The target is a PEGA domain-containing protein from Myxococcota.

Target sequence: MTGKLALASLLLTAACAGPARVRVQFAGAPPEALVTVDDRYIGKLGRLQKAGGIELPEGTHRVTVEAVGFFPHDQLVEVSAEAPPPPVQVELEAIPD

Starting nanobody, numbered sequentially along its chain: EVKLVESGGGLVQPGGSLRLSCAASGSVSSIVETGWYRQTPGKQRDLVADIDSDGNKDYGDSVKGRFTISRDNTKNTVYLQMNSLKPEDTAVYYCYGLTDRATRYWGQGTQVTVSS

Structure prediction before any mutation:
Amino acid sequence: MTGKLALASLLLTAACAGPARVRVQFAGAPPEALVTVDDRYIGKLGRLQKAGGIELPEGTHRVTVEAVGFFPHDQLVEVSAEAPPPPVQVELEAIPD
Amino acid sequence: EVKLVESGGGLVQPGGSLRLSCAASGSVSSIVETGWYRQTPGKQRDLVADIDSDGNKDYGDSVKGRFTISRDNTKNTVYLQMNSLKPEDTAVYYCYGLTDRATRYWGQGTQVTVSS
């Protein structure tokens, strides 16, 4: 009796998702800037900031931020549950007229 | 490939209204945002309005309260209702579509002229 219940409980725990996910926060300007993580569009900078960021799995992620009329920004972010990253702070530089 | 065709531009008096349409065709399943930019000569394109796949809308500061963006998913068409038009709204209005990889597709543009 207990062995079958333990096996079922172990199967449920063994069905956990992949690596731990860590909330990564964003800040900066302009708010309409597009944020891409690992070549996937995830949202506008201002909307991500208001939402408190997005959950990313542990590891290295490439973050790109760009907006029409601004020079793009590109950086690597190390995501760790033990040492969560500070907010990704991006102030895009406007392209001169 | 995505193709965008704007319509509804033209000449209107100050205080008037226009409705722009943007019909999308082709590989439209990759499009996650659709909207409008506008451009005056010698300047870069400015955001007017956009709408994402969740129905979230954003407006440029100068058009808030006067312009309304909406979408008809059955026709793959986005509309821009422009009310209380001012001479400073005179521009070429470009429809754009944004992919899930942040690539923008642009229409050819439609002229809006607000003048007495």

Every structure here is a model, and every binding outcome a prediction drawn from such models.

The first step, A102R in the binder's CDR3, is predicted to bind far worse. The alanine only grazes target T36, Y41 and E66, and with arginine the model finds no reliable placement for the binder. The contacts do not reveal why. The starting design remains the baseline.

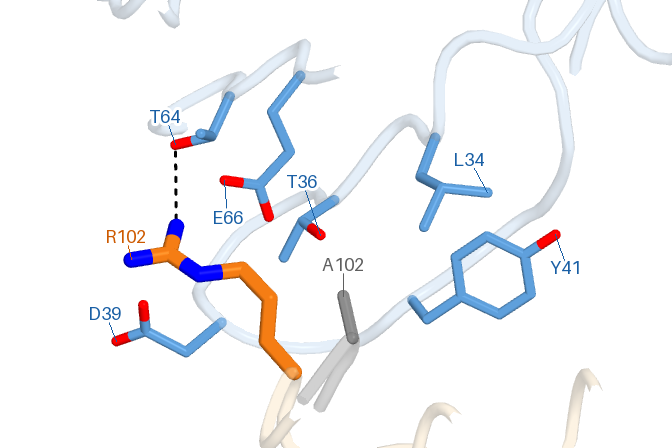
A102R near target T36, Y41 and E66, with the old side chain gray, the new one orange and target residues blue. Only one of the repeated predictions is pictured each time, with dashes for its possible hydrogen bonds; a bond that most other predictions lack is treated as absent in the text.

With N56D and D58F in CDR2, the design is predicted to bind better, and both are kept. Binder position 58 trades salt bridges to target K44 and R47 for packing against P31, E32 and K44. Binder D56 loosens its contact with target R47, while framework L47 gains one with target E32. Burying surface under an aromatic ring may outweigh exposed ion pairs, though neither substitution is isolated.

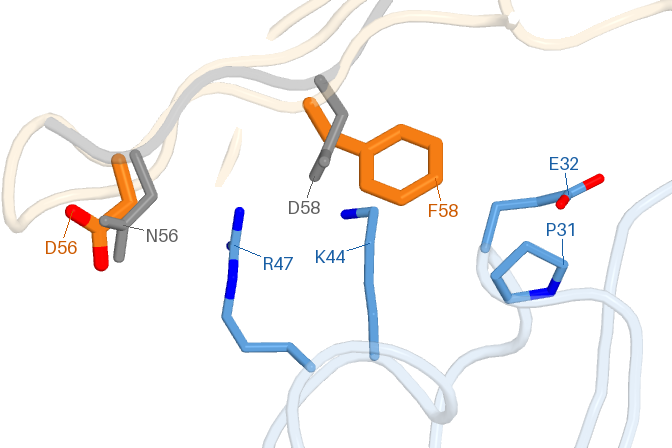
D58F and N56D with target P31, E32, K44 and R47.

Combining E33V and T34R in CDR1 with R104E in CDR3 makes predicted binding much worse, leaving no dependable pose. In the baseline, binder E33 hydrogen-bonds to target Y41 and pairs with K44, while binder R104 pairs with target E66. Valine cannot make those polar bonds, and E104 would likely repel that glutamate.

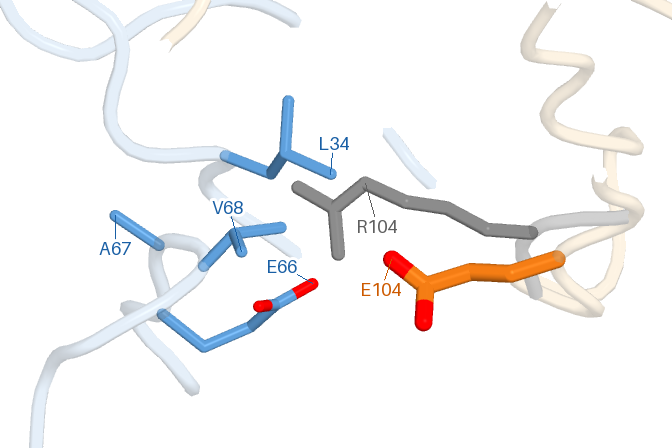
R104E, overlaid on the earlier pose, with target L34, E66 and V68.

The set D50N, D100N and R101E is also predicted to bind far worse, with no settled complex. Reversing binder R101 might ease repulsion from target R40, but neutralizing CDR2's D50 removes the charge that pairs with target K44. That loss is a plausible, unconfirmed cause.

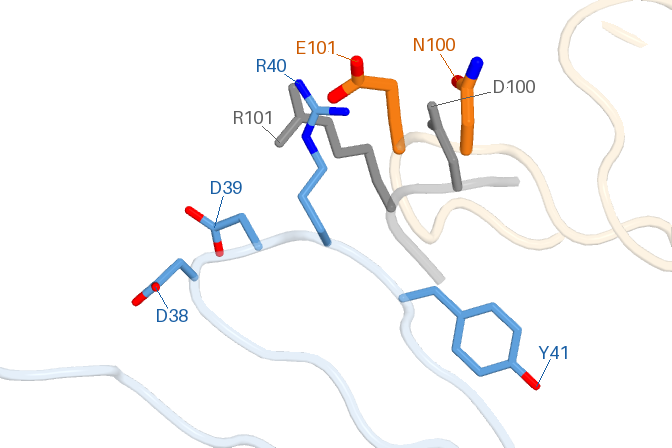
D100N and R101E, overlaid on the earlier pose, with target D39, R40 and Y41.

Together, D100R and A102R are predicted to bind much worse. Binder R102 finds a salt bridge to target D39, but R100 lies against the like-charged target R40, and binder R104 loses its packing on target L34 and V68. Repulsion and lost nonpolar contact may outweigh the new pairing.

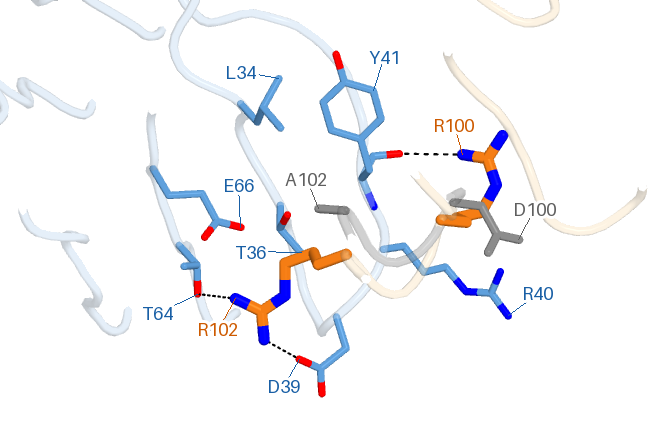
A102R and D100R with target T36, D39, R40 and Y41.

D56W alone is predicted to bind better and enters the baseline. Where aspartate scarcely reaches target R47, tryptophan packs against it. A broad indole ring suits arginine's flat, charged end and long aliphatic stem, which probably explains the gain, even as binder R104 slips off target L34.

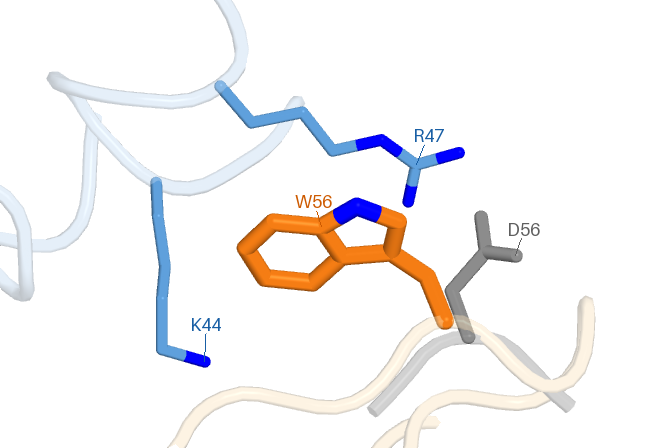
D56W with target K44 and R47.

On this baseline, A102R is again predicted to bind far worse. The arginine now hydrogen-bonds to target T36 and pairs with E66, while the backbone hydrogen bond between binder D100 and target Y41 disappears. The loop may be shifting to make room, but the contacts do not clearly account for so large a drop.

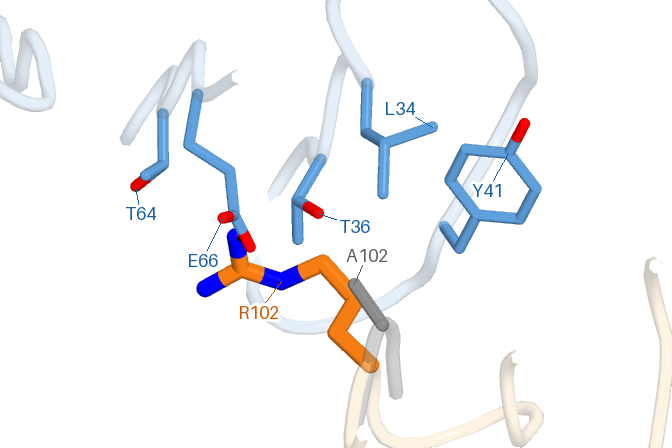
A102R with target T36, Y41 and E66.

Next come E33V, D54N and W56D, predicted to bind much worse. Binder V33 packs on target L34 and Y41 but gives up the glutamate's bonds to Y41 and K44. Binder D56 forms a salt bridge to target R47, yet D52 loses its own, so the partner merely changes. Losing the tryptophan probably contributes.

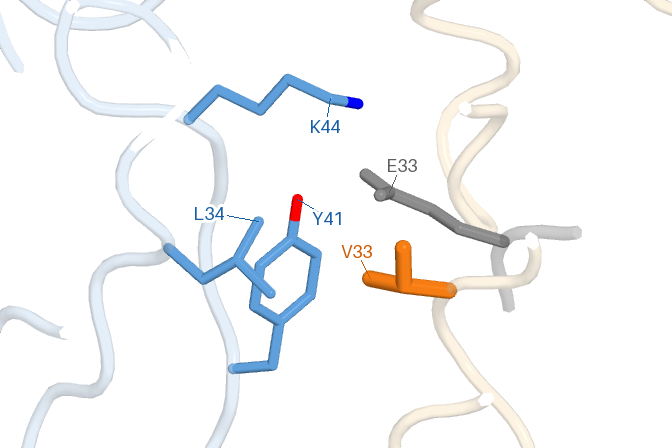
E33V with target L34, Y41 and K44.

For D50H, D52S and D100T, the prediction is far worse binding. These binder aspartates pair with target K44, R47 and R40, respectively. Without them the nanobody adopts a different pose, near target L76, P86 and Q89, suggesting that the acids collectively help locate it on the basic patch.

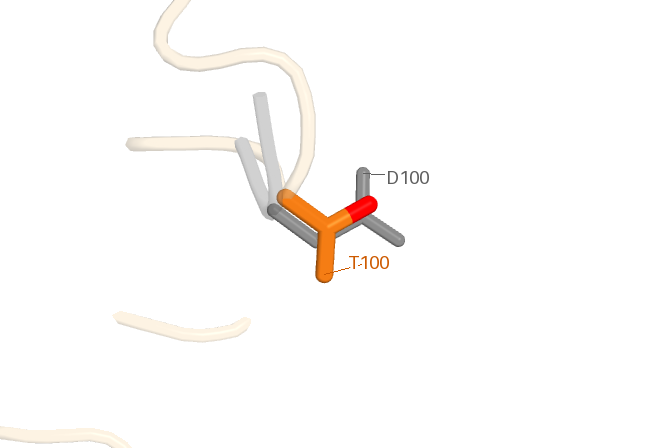
D100T, with the old binder overlaid on the new pose and no target residue close enough to draw.

The CDR3 substitutions L98F, A102R and R104Y are predicted to bind better, and all are carried forward. Binder F98 retains contact with target L34 and Y41 and extends to E66, while Y104 covers L34 and V68. Binder R102 packs on target T36 and takes over the salt bridge to E66. Since A102R alone is unfavorable, it seems to need reshaped neighbors. The backbone bond from binder D100 to target Y41 is lost here too, so it appears dispensable.

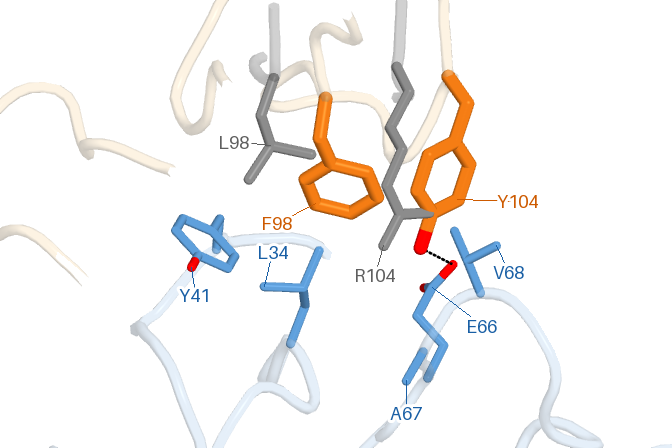
R104Y and L98F with target L34, Y41, E66 and V68.

R102F is predicted to bind far worse. The ring still packs on target T36 and reaches D39, but the salt bridge to E66 is gone. With tyrosine at binder position 104, this acidic spot apparently needs the arginine's charge, and bulk is no replacement.

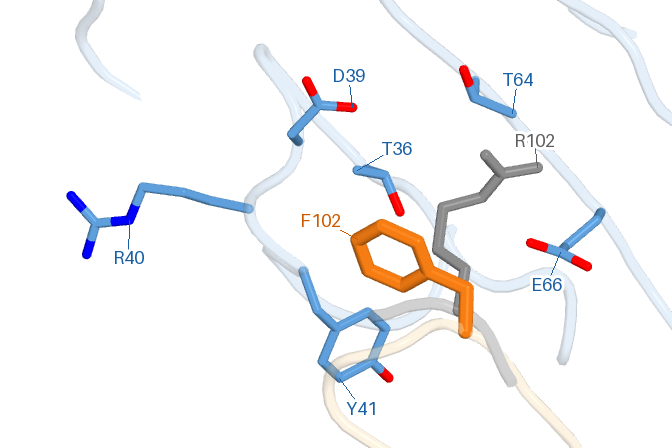
R102F with target T36, D39 and E66.

With E33A, F58D and Y104R, the design is predicted to bind about as well, and the baseline stands. Binder A33 loses its bonds to target Y41 and K44, but D52 moves onto both, and D58 pairs with K44. Binder R104 pairs with target E66. Such compensation may explain the tie. Arginines at 102 and 104 can evidently coexist in this design, which retains F98.

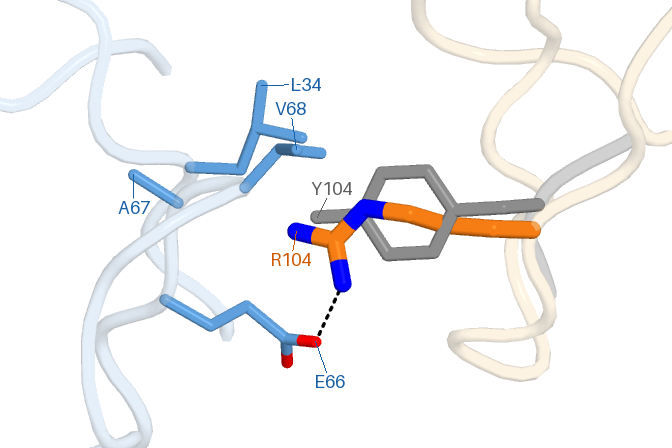
Y104R with target L34, E66 and V68.

The pair W56D and T99I is predicted to bind much worse, and no convincing pose emerges. Binder T99 has no lasting target contact, whereas W56 rests on target R47. The earlier gain from D56W points to the lost ring, although isoleucine could also disturb CDR3.

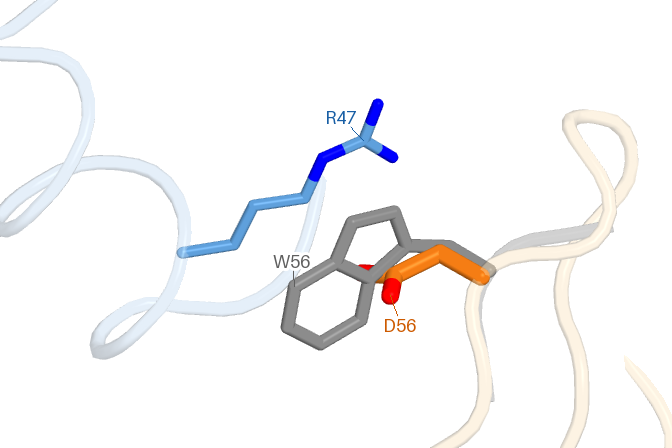
W56D, overlaid on the earlier pose, with target R47.

Predicted binding is far worse with R102A and Y104E, which also yield no reliable complex. They remove the binder's positive partner for target E66 and put an acid nearby, in place of a ring covering target L34 and V68. Both changes plausibly hurt.

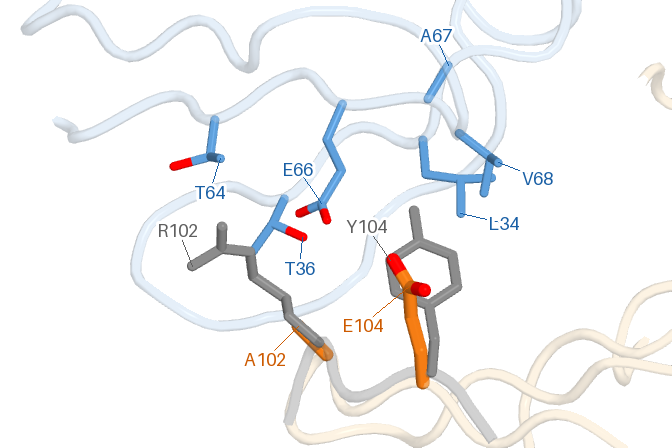
Y104E and R102A, overlaid on the earlier pose, with target L34, T36, E66 and V68.

A step combining E33Q, F58V and D100E is predicted to bind much worse, with the binder's placement uncertain. Glutamine lacks the charge for target K44, and valine offers less surface to target P31 and E32. Since other replacements at binder positions 33 and 58 were tolerated together, the cause remains unclear.

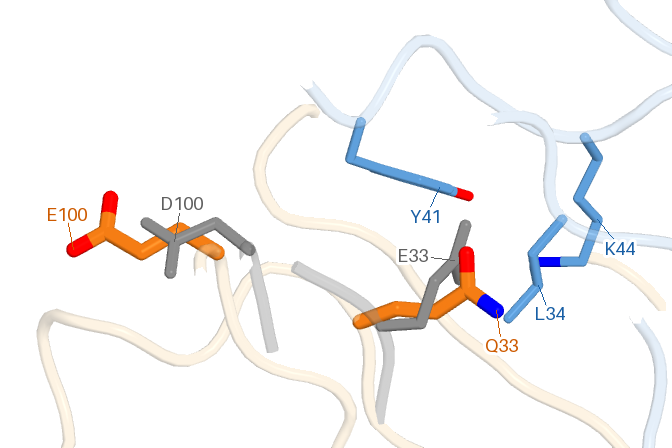
E33Q and D100E, overlaid on the earlier pose, with target L34, Y41 and K44.

D54N, W56N and R102A give a design predicted to bind far worse. The pose changes, and binder N54 hydrogen-bonds to target R40 and the backbone of Y41. These bonds apparently cannot replace the tryptophan on target R47 and the arginine at target E66.

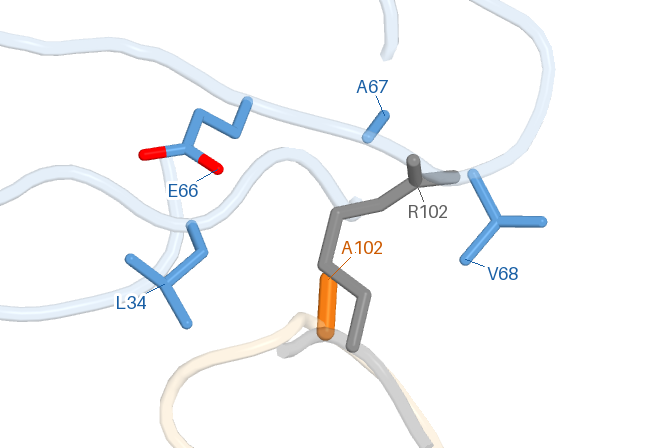
R102A, with the old binder overlaid on the new pose, near target L34, E66 and V68.

The best design carries N56W, D58F, L98F, A102R and R104Y, and is predicted to bind far better than the start.

Its sequence: EVKLVESGGGLVQPGGSLRLSCAASGSVSSIVETGWYRQTPGKQRDLVADIDSDGWKFYGDSVKGRFTISRDNTKNTVYLQMNSLKPEDTAVYYCYGFTDRRTYYWGQGTQVTVSS

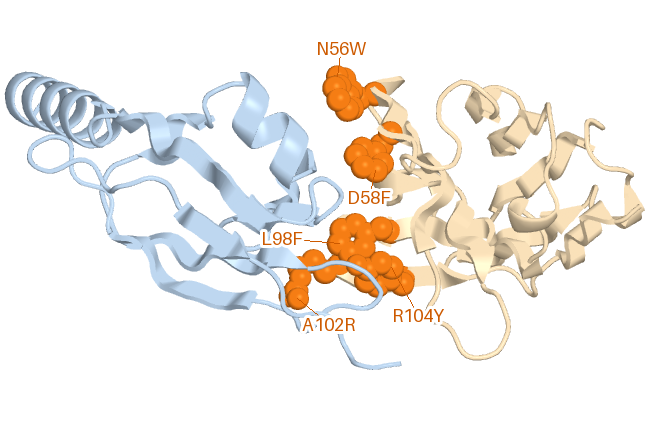
The whole final complex, with the target pale blue, the binder pale orange and side chains that differ from the start as orange spheres.

For this target, the predictions favor aromatic packing supported by matched charges. In CDR2, they favor tryptophan at 56 against target R47 and, less decisively, phenylalanine at 58 over target P31, E32 and K44. Binder acids at 33, 50 and 52 complement target K44 and R47, although E33 can be spared when other acids step in. In CDR3, the favored combination is F98 and Y104 over the target's L34, Y41 and V68 surface, with R102 meeting E66. Binder V32 adds packing on target Y41, framework Y37 and W106 rest on target V68, and binder Q44 hydrogen-bonds to the backbone of target I95.

The predictions argue against adding R102 on its own, removing it once it is the partner of target E66, or shrinking W56. More tentatively, since these changes came in groups, they disfavor an acid at binder position 104, a positive charge at 100 beside target R40, and stripping away the aspartates that face the target's basic patch.